User: The target is large ribosomal subunit protein uL29 from Katanobacteria.

Target sequence: MELKEIRNKSIEELNETVKDLKKQIEDSMEGIILGKDKNLRKVRAIRKDLARVLTVKNEQEKENSIVKNEEESE

Starting binder: MSIKEKIEEALRRLEEVVGGSSSTEYRKYFEKIEMVKNKEADAAELLEVVVEFFIAVAESGEYEKNDKAKEILELLKELIVLLIKAIIEEA

Predicted structure:
Amino acid sequence: MELKEIRNKSIEELNETVKDLKKQIEDSMEGIILGKDKNLRKVRAIRKDLARVLTVKNEQEKENSIVKNEEESE
Amino acid sequence: MSIKEKIEEALRRLEEVVGGSSSTEYRKYFEKIEMVKNKEADAAELLEVVVEFFIAVAESGEYEKNDKAKEILELLKELIVLLIKAIIEEA
């Protein structure tokens, strides 16, 4: 997943992406623990995507909080 | 029980299992988790360290024959899921 693709998403789309990535990483880890799968490359890829999505989400939430505080100050 | 309380409980259980292991590597990763948590880093930074620990334990393959390593993987998976839930629901 490309960073510019992530940055074009709305907060709602970012939250849905996080939910999808949560399911993917959970399923991948379960397969590893059960011995059905040893694909750590997939876990590493999902970790990378999660880190990027969460970074962008946090940046957007901070920007929205700043705007909200300015409106309340008026 | 809140998500934050579940995370704290999982961390206490992880400490017990890691403390019962002879692995310097596992202890080093747990210490990194505690350091990140104590400096009030956001949940995303903590999540990244927990996933890194999972990969390290899984990569060794020890968990297939070592019950403590397998329990560590299960606790780390639980922590990862809880941390992601906290990030989604904390907003």
């Amino acid at each position: 997943m490309e960073l510019k693709e992530i940055r074009n998403k709305s907060i709602e789309e970012l939250n849905e992406t996080v939910k999808d990535l949560k399911k993917q990483i959970e399923d991948s880890m379960e397969g590893i623990i059960l011995g059905k799968d040893k694909n750590l490359r997939k876990v590493r890829a999902i970790r990378k995507d999660l880190a990027r999505v969460l970074t962008v989400k946090n940046e957007q939430e901070k920007e929205n909080s700043i705007v909200k505080n300015e409106e309340e100050s008026e | 029980m809140s998500i934050k309380e579940k995370i704290e409980e999982a961390l206490r259980r992880l400490e017990e299992v890691v403390g019962g292991s002879s692995s310097t590597e596992y202890r080093k990763y747990f210490e990194k988790i505690e350091m990140v948590k104590n400096k009030e880093a956001d949940a995303a930074e903590l999540l990244e360290v927990v996933v890194e620990f999972f990969i390290a334990v899984a990569e060794s393959g020890e968990y297939e024959k070592n019950d403590k390593a397998k329990e560590i993987l299960e606790l780390l998976k639980e922590l990862i899921v809880l941390l992601i839930k906290a990030i989604i629901e904390e907003a």

All structures and binding changes here are computed predictions, not measurements.

Is replacing binder Ile84 with Leu good or bad for binding?

Advisor: Good, the prediction says. In binder helix 4, Ile84 rests against target Lys22. Leu keeps that contact and also reaches target Leu50, so its different branching probably fits this hydrophobic spot better. This variant becomes the reference.

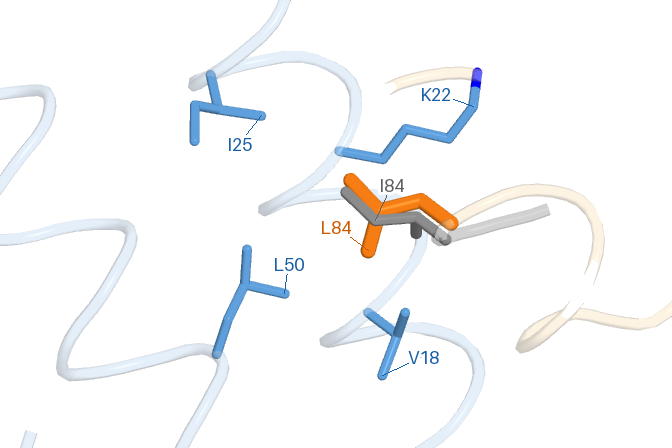
Ile84 to Leu, with the old side chain gray, the new one orange, and target Val18, Lys22, Ile25 and Leu50 blue. The close-ups each come from a single predicted structure, whose polar contacts are dashed; some don't hold up in repeat predictions, and the text doesn't count them.

User: Would Ile80 to Thr with Leu84 to Tyr compromise the binder's hold?

Advisor: Yes, the predicted hold is far weaker. Thr80 keeps target Met29 and adds Ile25, while Tyr84 adds target Val18, Leu21 and Ile25. These extra contacts don't explain the loss. Burying polar hydroxyls or a bulky ring may be costly.

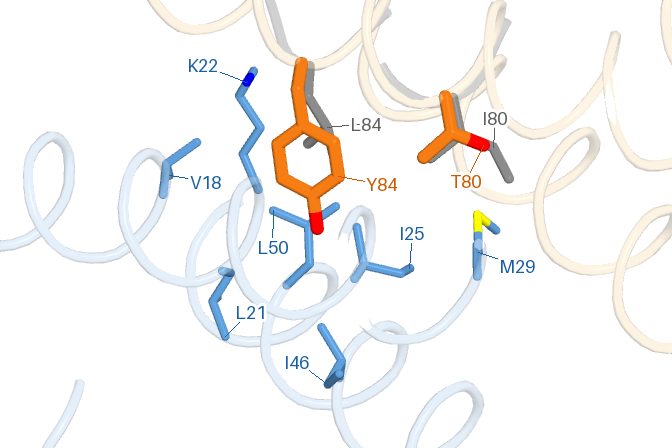
Leu84 to Tyr and Ile80 to Thr, with target Lys22, Ile25, Met29 and Leu50.

User: What would you expect from Glu64 to Tyr with Leu84 to Met?

Advisor: Weaker binding is expected. Binder loop residue 64 trades its salt bridge with target Lys38 for simple packing, while Met84 meets target Lys22 and Leu50 as Leu does. Either the lost charge or methionine's flexibility could be responsible.

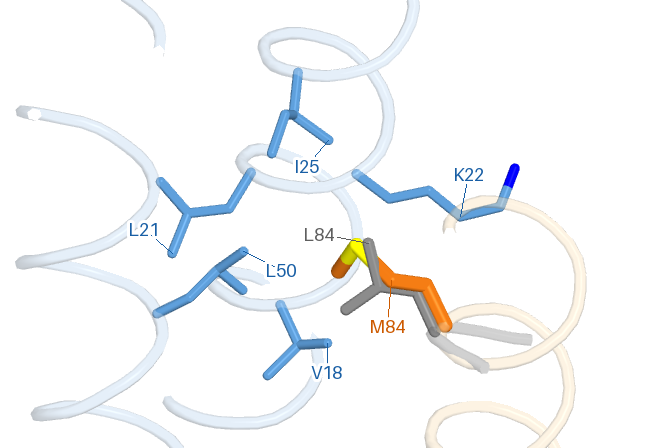
Leu84 to Met, with target Lys22, Ile25 and Leu50.

User: Tell me whether Glu48 to Arg, Glu74 to Asp and Glu90 to Ser together gain or lose affinity.

Advisor: They lose a great deal of predicted affinity. In helix 3, Arg48 gives up the salt bridge to target Arg47 and may repel it, although binder Glu52 now pairs with that arginine. The shorter Asp74 only grazes target Ile33, and position 90 has no stable contact either way.

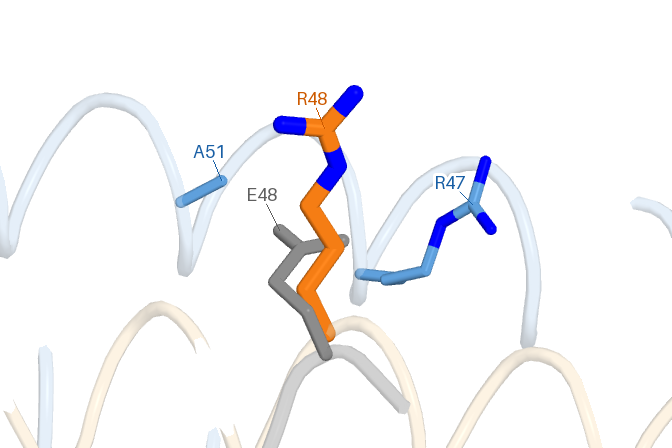
Glu48 to Arg, with target Arg47 and Ala51.

User: Would one anticipate Leu84 to Tyr with Ile88 to Leu binding less well than the reference?

Advisor: Yes, much weaker binding is predicted. In the reference, Leu84 touches target Lys22 and Leu50, and Ile88 touches target Val18 and Lys19. The variant cannot be placed reliably, so its contacts are unknown. Tyr84 now features in two large losses, though never alone.

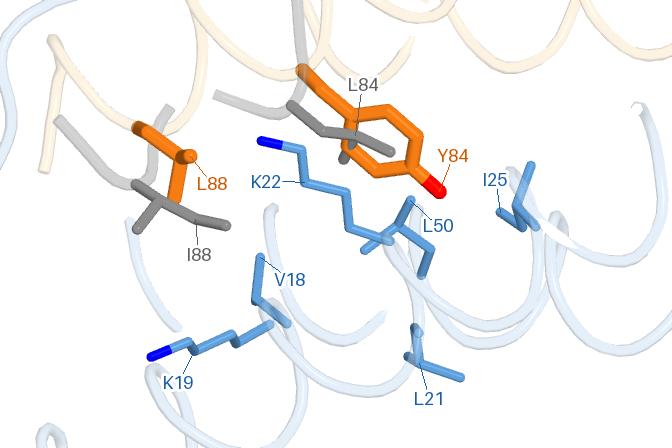
Leu84 to Tyr and Ile88 to Leu, with target Val18, Lys19, Lys22 and Leu50.

User: Does Ile88 to Asp reduce binding?

Advisor: Yes, predicted binding falls sharply. Asp88 forms a salt bridge with target Lys22 but abandons Val18 and Lys19. Other contacts rearrange, with binder Ala44 leaving target Leu54. A charge pair apparently cannot replace hydrophobic packing here.

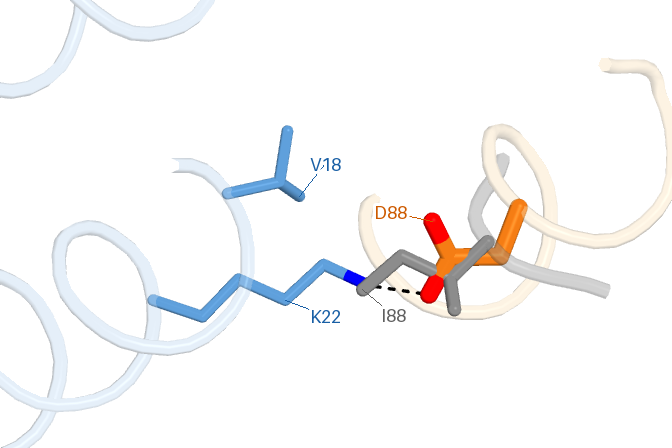
Ile88 to Asp near target Val18 and Lys22, with the old binder laid onto the new pose.

User: Good or bad for binding: Phe54 to Glu with Tyr63 to Gln?

Advisor: Very bad, by the prediction, and no dependable binding arrangement emerges. In the reference, Phe54 covers target Met29 and Ile33, while Tyr63 lies against target Ile32 and Ile33 and hydrogen-bonds to the Ile32 backbone. Polar replacements probably suit this greasy patch poorly.

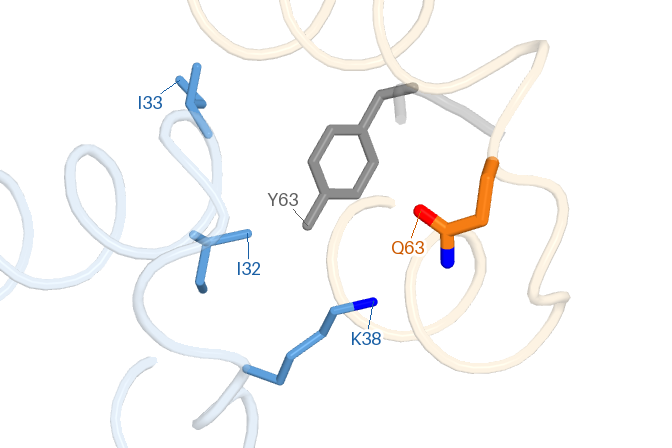
Tyr63 to Gln near target Ile32, Ile33 and Lys38, with the variant laid onto the reference pose.

User: Would Phe54 to Tyr with Glu90 to Phe compromise the hold?

Advisor: Yes, a severe weakening is predicted. Phe54 normally meets target Met29 and Ile33, whereas Glu90 has no regular partner. That makes position 54 the likelier cause, but the variant's placement is too uncertain to tell.

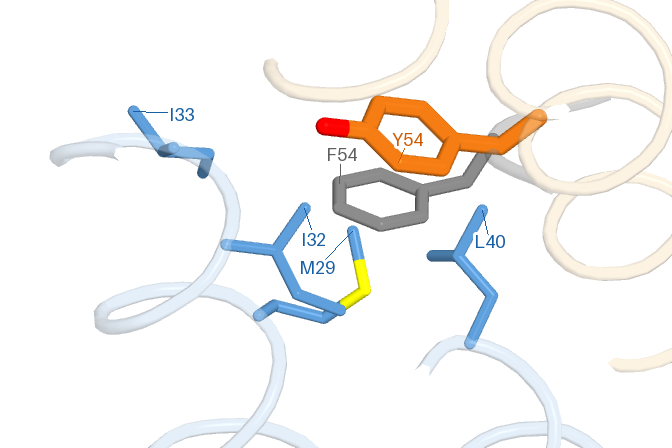
Phe54 to Tyr, with target Met29, Ile32, Ile33 and Leu40.

User: What would you expect from Glu48 to Gly with Glu64 to Gln?

Advisor: Roughly unchanged binding is expected, so the reference stays. The salt bridges to target Arg47 and Lys38 both fade to glancing contacts, while binder Lys70 picks up target Ile33. Neither bridge seems essential, which suggests that their loss alone does not explain the earlier setbacks.

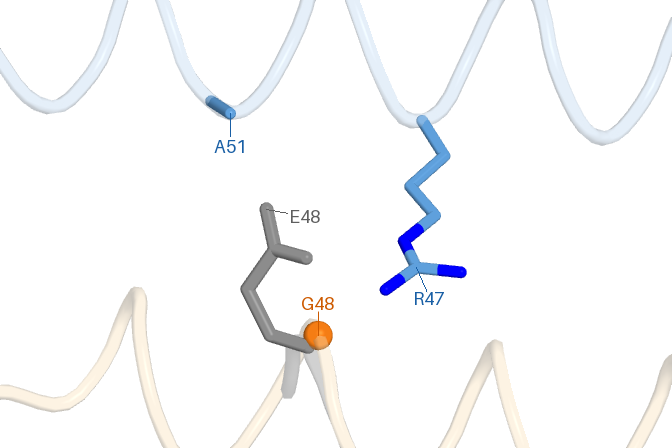
Glu48 to Gly, with target Arg47 and Ala51.

User: Tell me whether Phe54 to Tyr alone gains or loses affinity.

Advisor: It loses much of its predicted affinity. One added hydroxyl leaves the binder without a trustworthy position on the target. The phenylalanine ring probably fits against target Met29 and Ile33 with no room or hydrogen-bond partner for that group.

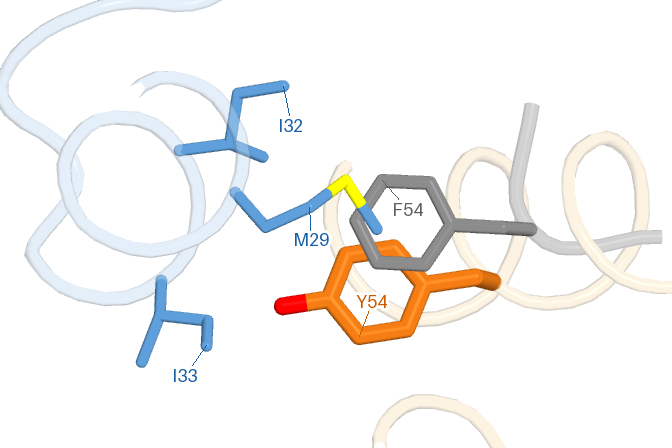
Phe54 to Tyr, with target Met29, Ile32 and Ile33.

User: Would weaker binding be expected from Ile80 to Val?

Advisor: No, comparable binding is predicted. The smaller Val still touches target Met29, which binder Val51 now also reaches, so the missing carbon seems dispensable. The reference keeps Ile80.

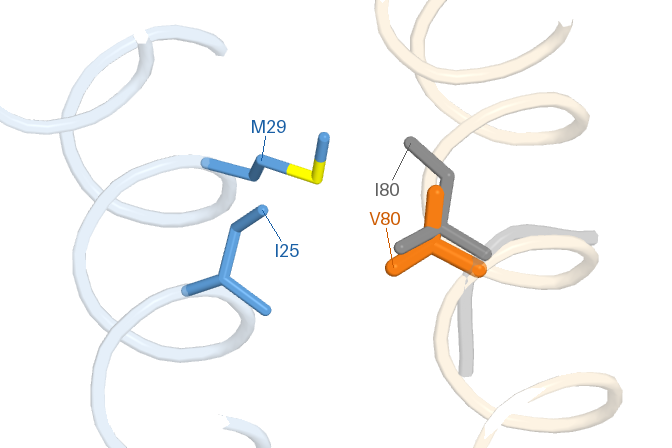
Ile80 to Val, with target Ile25 and Met29.

User: Does Tyr63 to Trp with Leu73 to Ser reduce binding?

Advisor: Yes, it reduces computed binding. Trp63 still lies against target Ile32 and Ile33 but lacks tyrosine's hydrogen bond to the backbone. Ser73 still touches target Ile33, though with less nonpolar surface than Leu. Either change could matter.

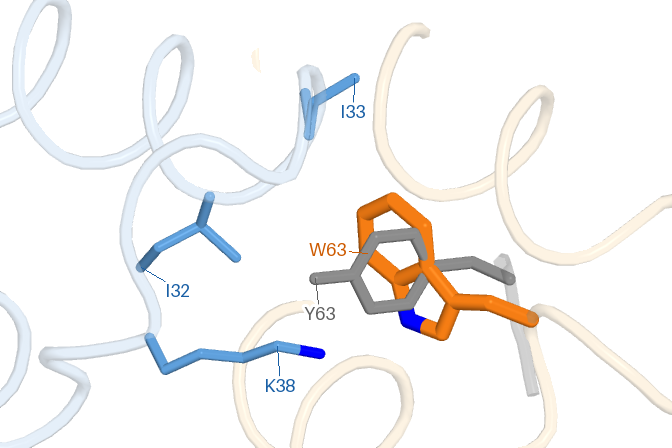
Tyr63 to Trp, with target Ile32, Ile33 and Lys38.

User: Good or bad for binding: Glu48 to Asp with Lys85 to Asp?

Advisor: Good, as modelled. Asp48 preserves the salt bridge to target Arg47, which binder Glu52 now touches too. Lys85 only brushes target Lys22, whereas Asp85 forms a salt bridge with it. Turning like charges into opposite ones plausibly helps, though neither replacement is tried alone. Both join Leu84 in the reference.

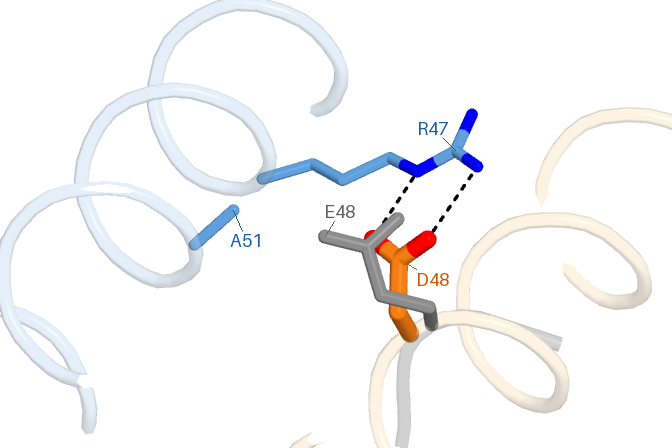
Glu48 to Asp, with target Arg47 and Ala51.

User: Would Glu64 to Ala, Ile88 to Leu and Ala91 to Ser compromise the hold?

Advisor: Unlikely; the hold is predicted to tighten. Leu88 keeps target Val18 and Lys19 and adds Asn15. At the binder's tip, Ser91 hydrogen-bonds to target Asn15 and Lys57, which Ala scarcely reaches. Ala64 gives up the bridge to target Lys38. The credit cannot be divided, and all three enter the reference.

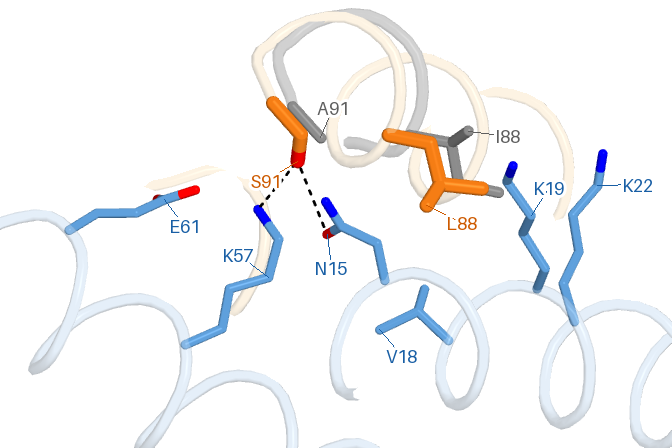
Ile88 to Leu and Ala91 to Ser, with target Asn15, Val18, Lys19 and Lys57.

User: What would you expect from Glu59 to Pro with Leu84 to Lys?

Advisor: Binding is expected to be far weaker. Pro59 loses the contact with target Leu40 and the bridge to Arg44, and may distort binder helix 3. The binder shifts, with Lys84 leaving target Lys22 and Leu50 to pair with Asp27 and Glu30. A positive charge probably fits leucine's site badly.

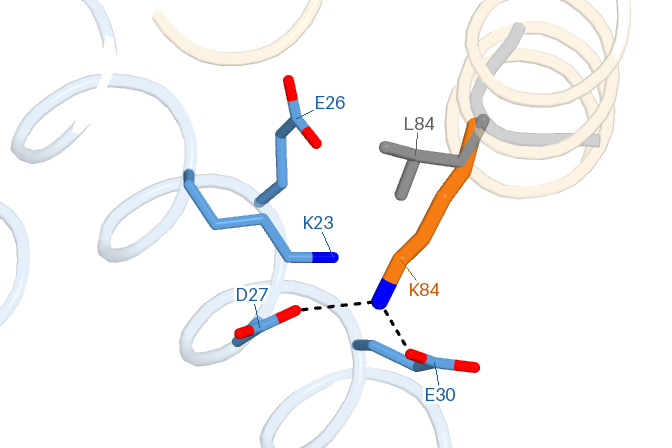
Leu84 to Lys near target Asp27 and Glu30, with the old binder laid onto the new pose.

User: Is weaker binding predicted for Tyr63 to Arg, Lys77 to Arg and Leu88 to Asp together?

Advisor: Yes, a large drop is expected. Arg63 lets go of target Ile32 and Ile33, and Arg77 loses the bridge to target Glu30. Asp88 trades its packing for bridges to target Lys22 and Lys57, echoing the replacement that fared poorly alone.

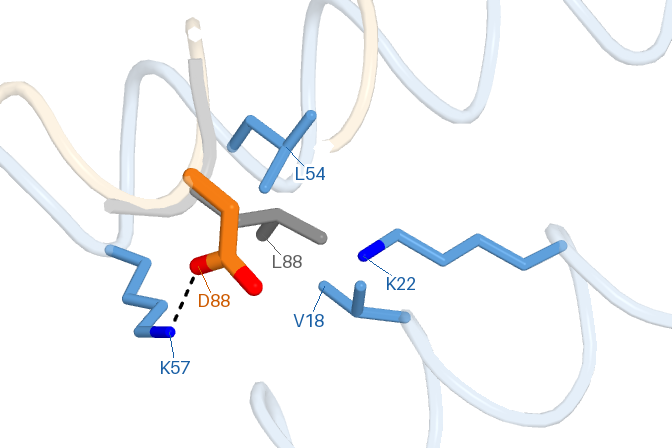
Leu88 to Asp near target Val18, Lys22 and Lys57, with the old binder laid onto the new pose.

User: Which design is best overall?

Advisor: The one combining Glu48 to Asp, Glu64 to Ala, Ile84 to Leu, Lys85 to Asp, Ile88 to Leu and Ala91 to Ser. It is predicted to bind far better than the start, with a confidently modelled interface.

Final binder: MSIKEKIEEALRRLEEVVGGSSSTEYRKYFEKIEMVKNKEADAAELLDVVVEFFIAVAESGEYAKNDKAKEILELLKELIVLLLDAILEES

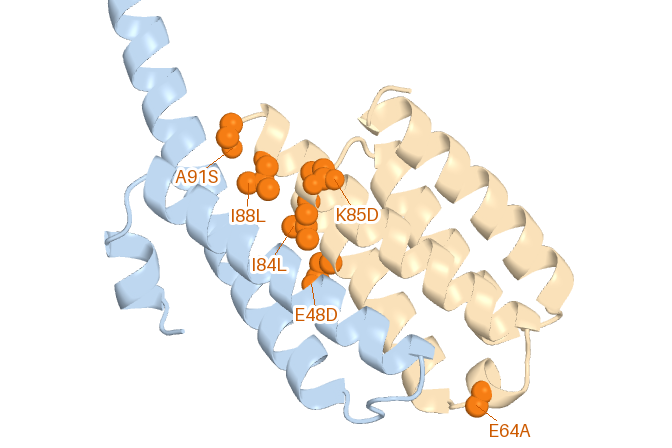
The final complex, with the target pale blue, the binder pale orange and the changed side chains as orange spheres.

User: What does this target want from a binder?

Advisor: The predictions favor close hydrophobic packing from binder helices 3 and 4 and the loop between them. Phe54 and Tyr63 cover target Met29, Ile32 and Ile33, with the tyrosine adding a backbone hydrogen bond, and position 80 accepts Ile or Val. Leucines at 84 and 88 suit the patch around target Val18, Lys22 and Leu50.

Around that core, the favored design pairs binder Asp48, Glu59, Lys77 and Asp85 with target Arg47, Arg44, Glu30 and Lys22, respectively, and offers Ser91 to target Asn15 and Lys57. The acids at binder positions 48 and 64 appear optional.

The predictions argue most clearly against Tyr54 and Asp88 in the binder. On evidence from combined replacements only, they also disfavor Tyr or Lys at 84, Arg at 48, Pro at 59 and the loss of Tyr63.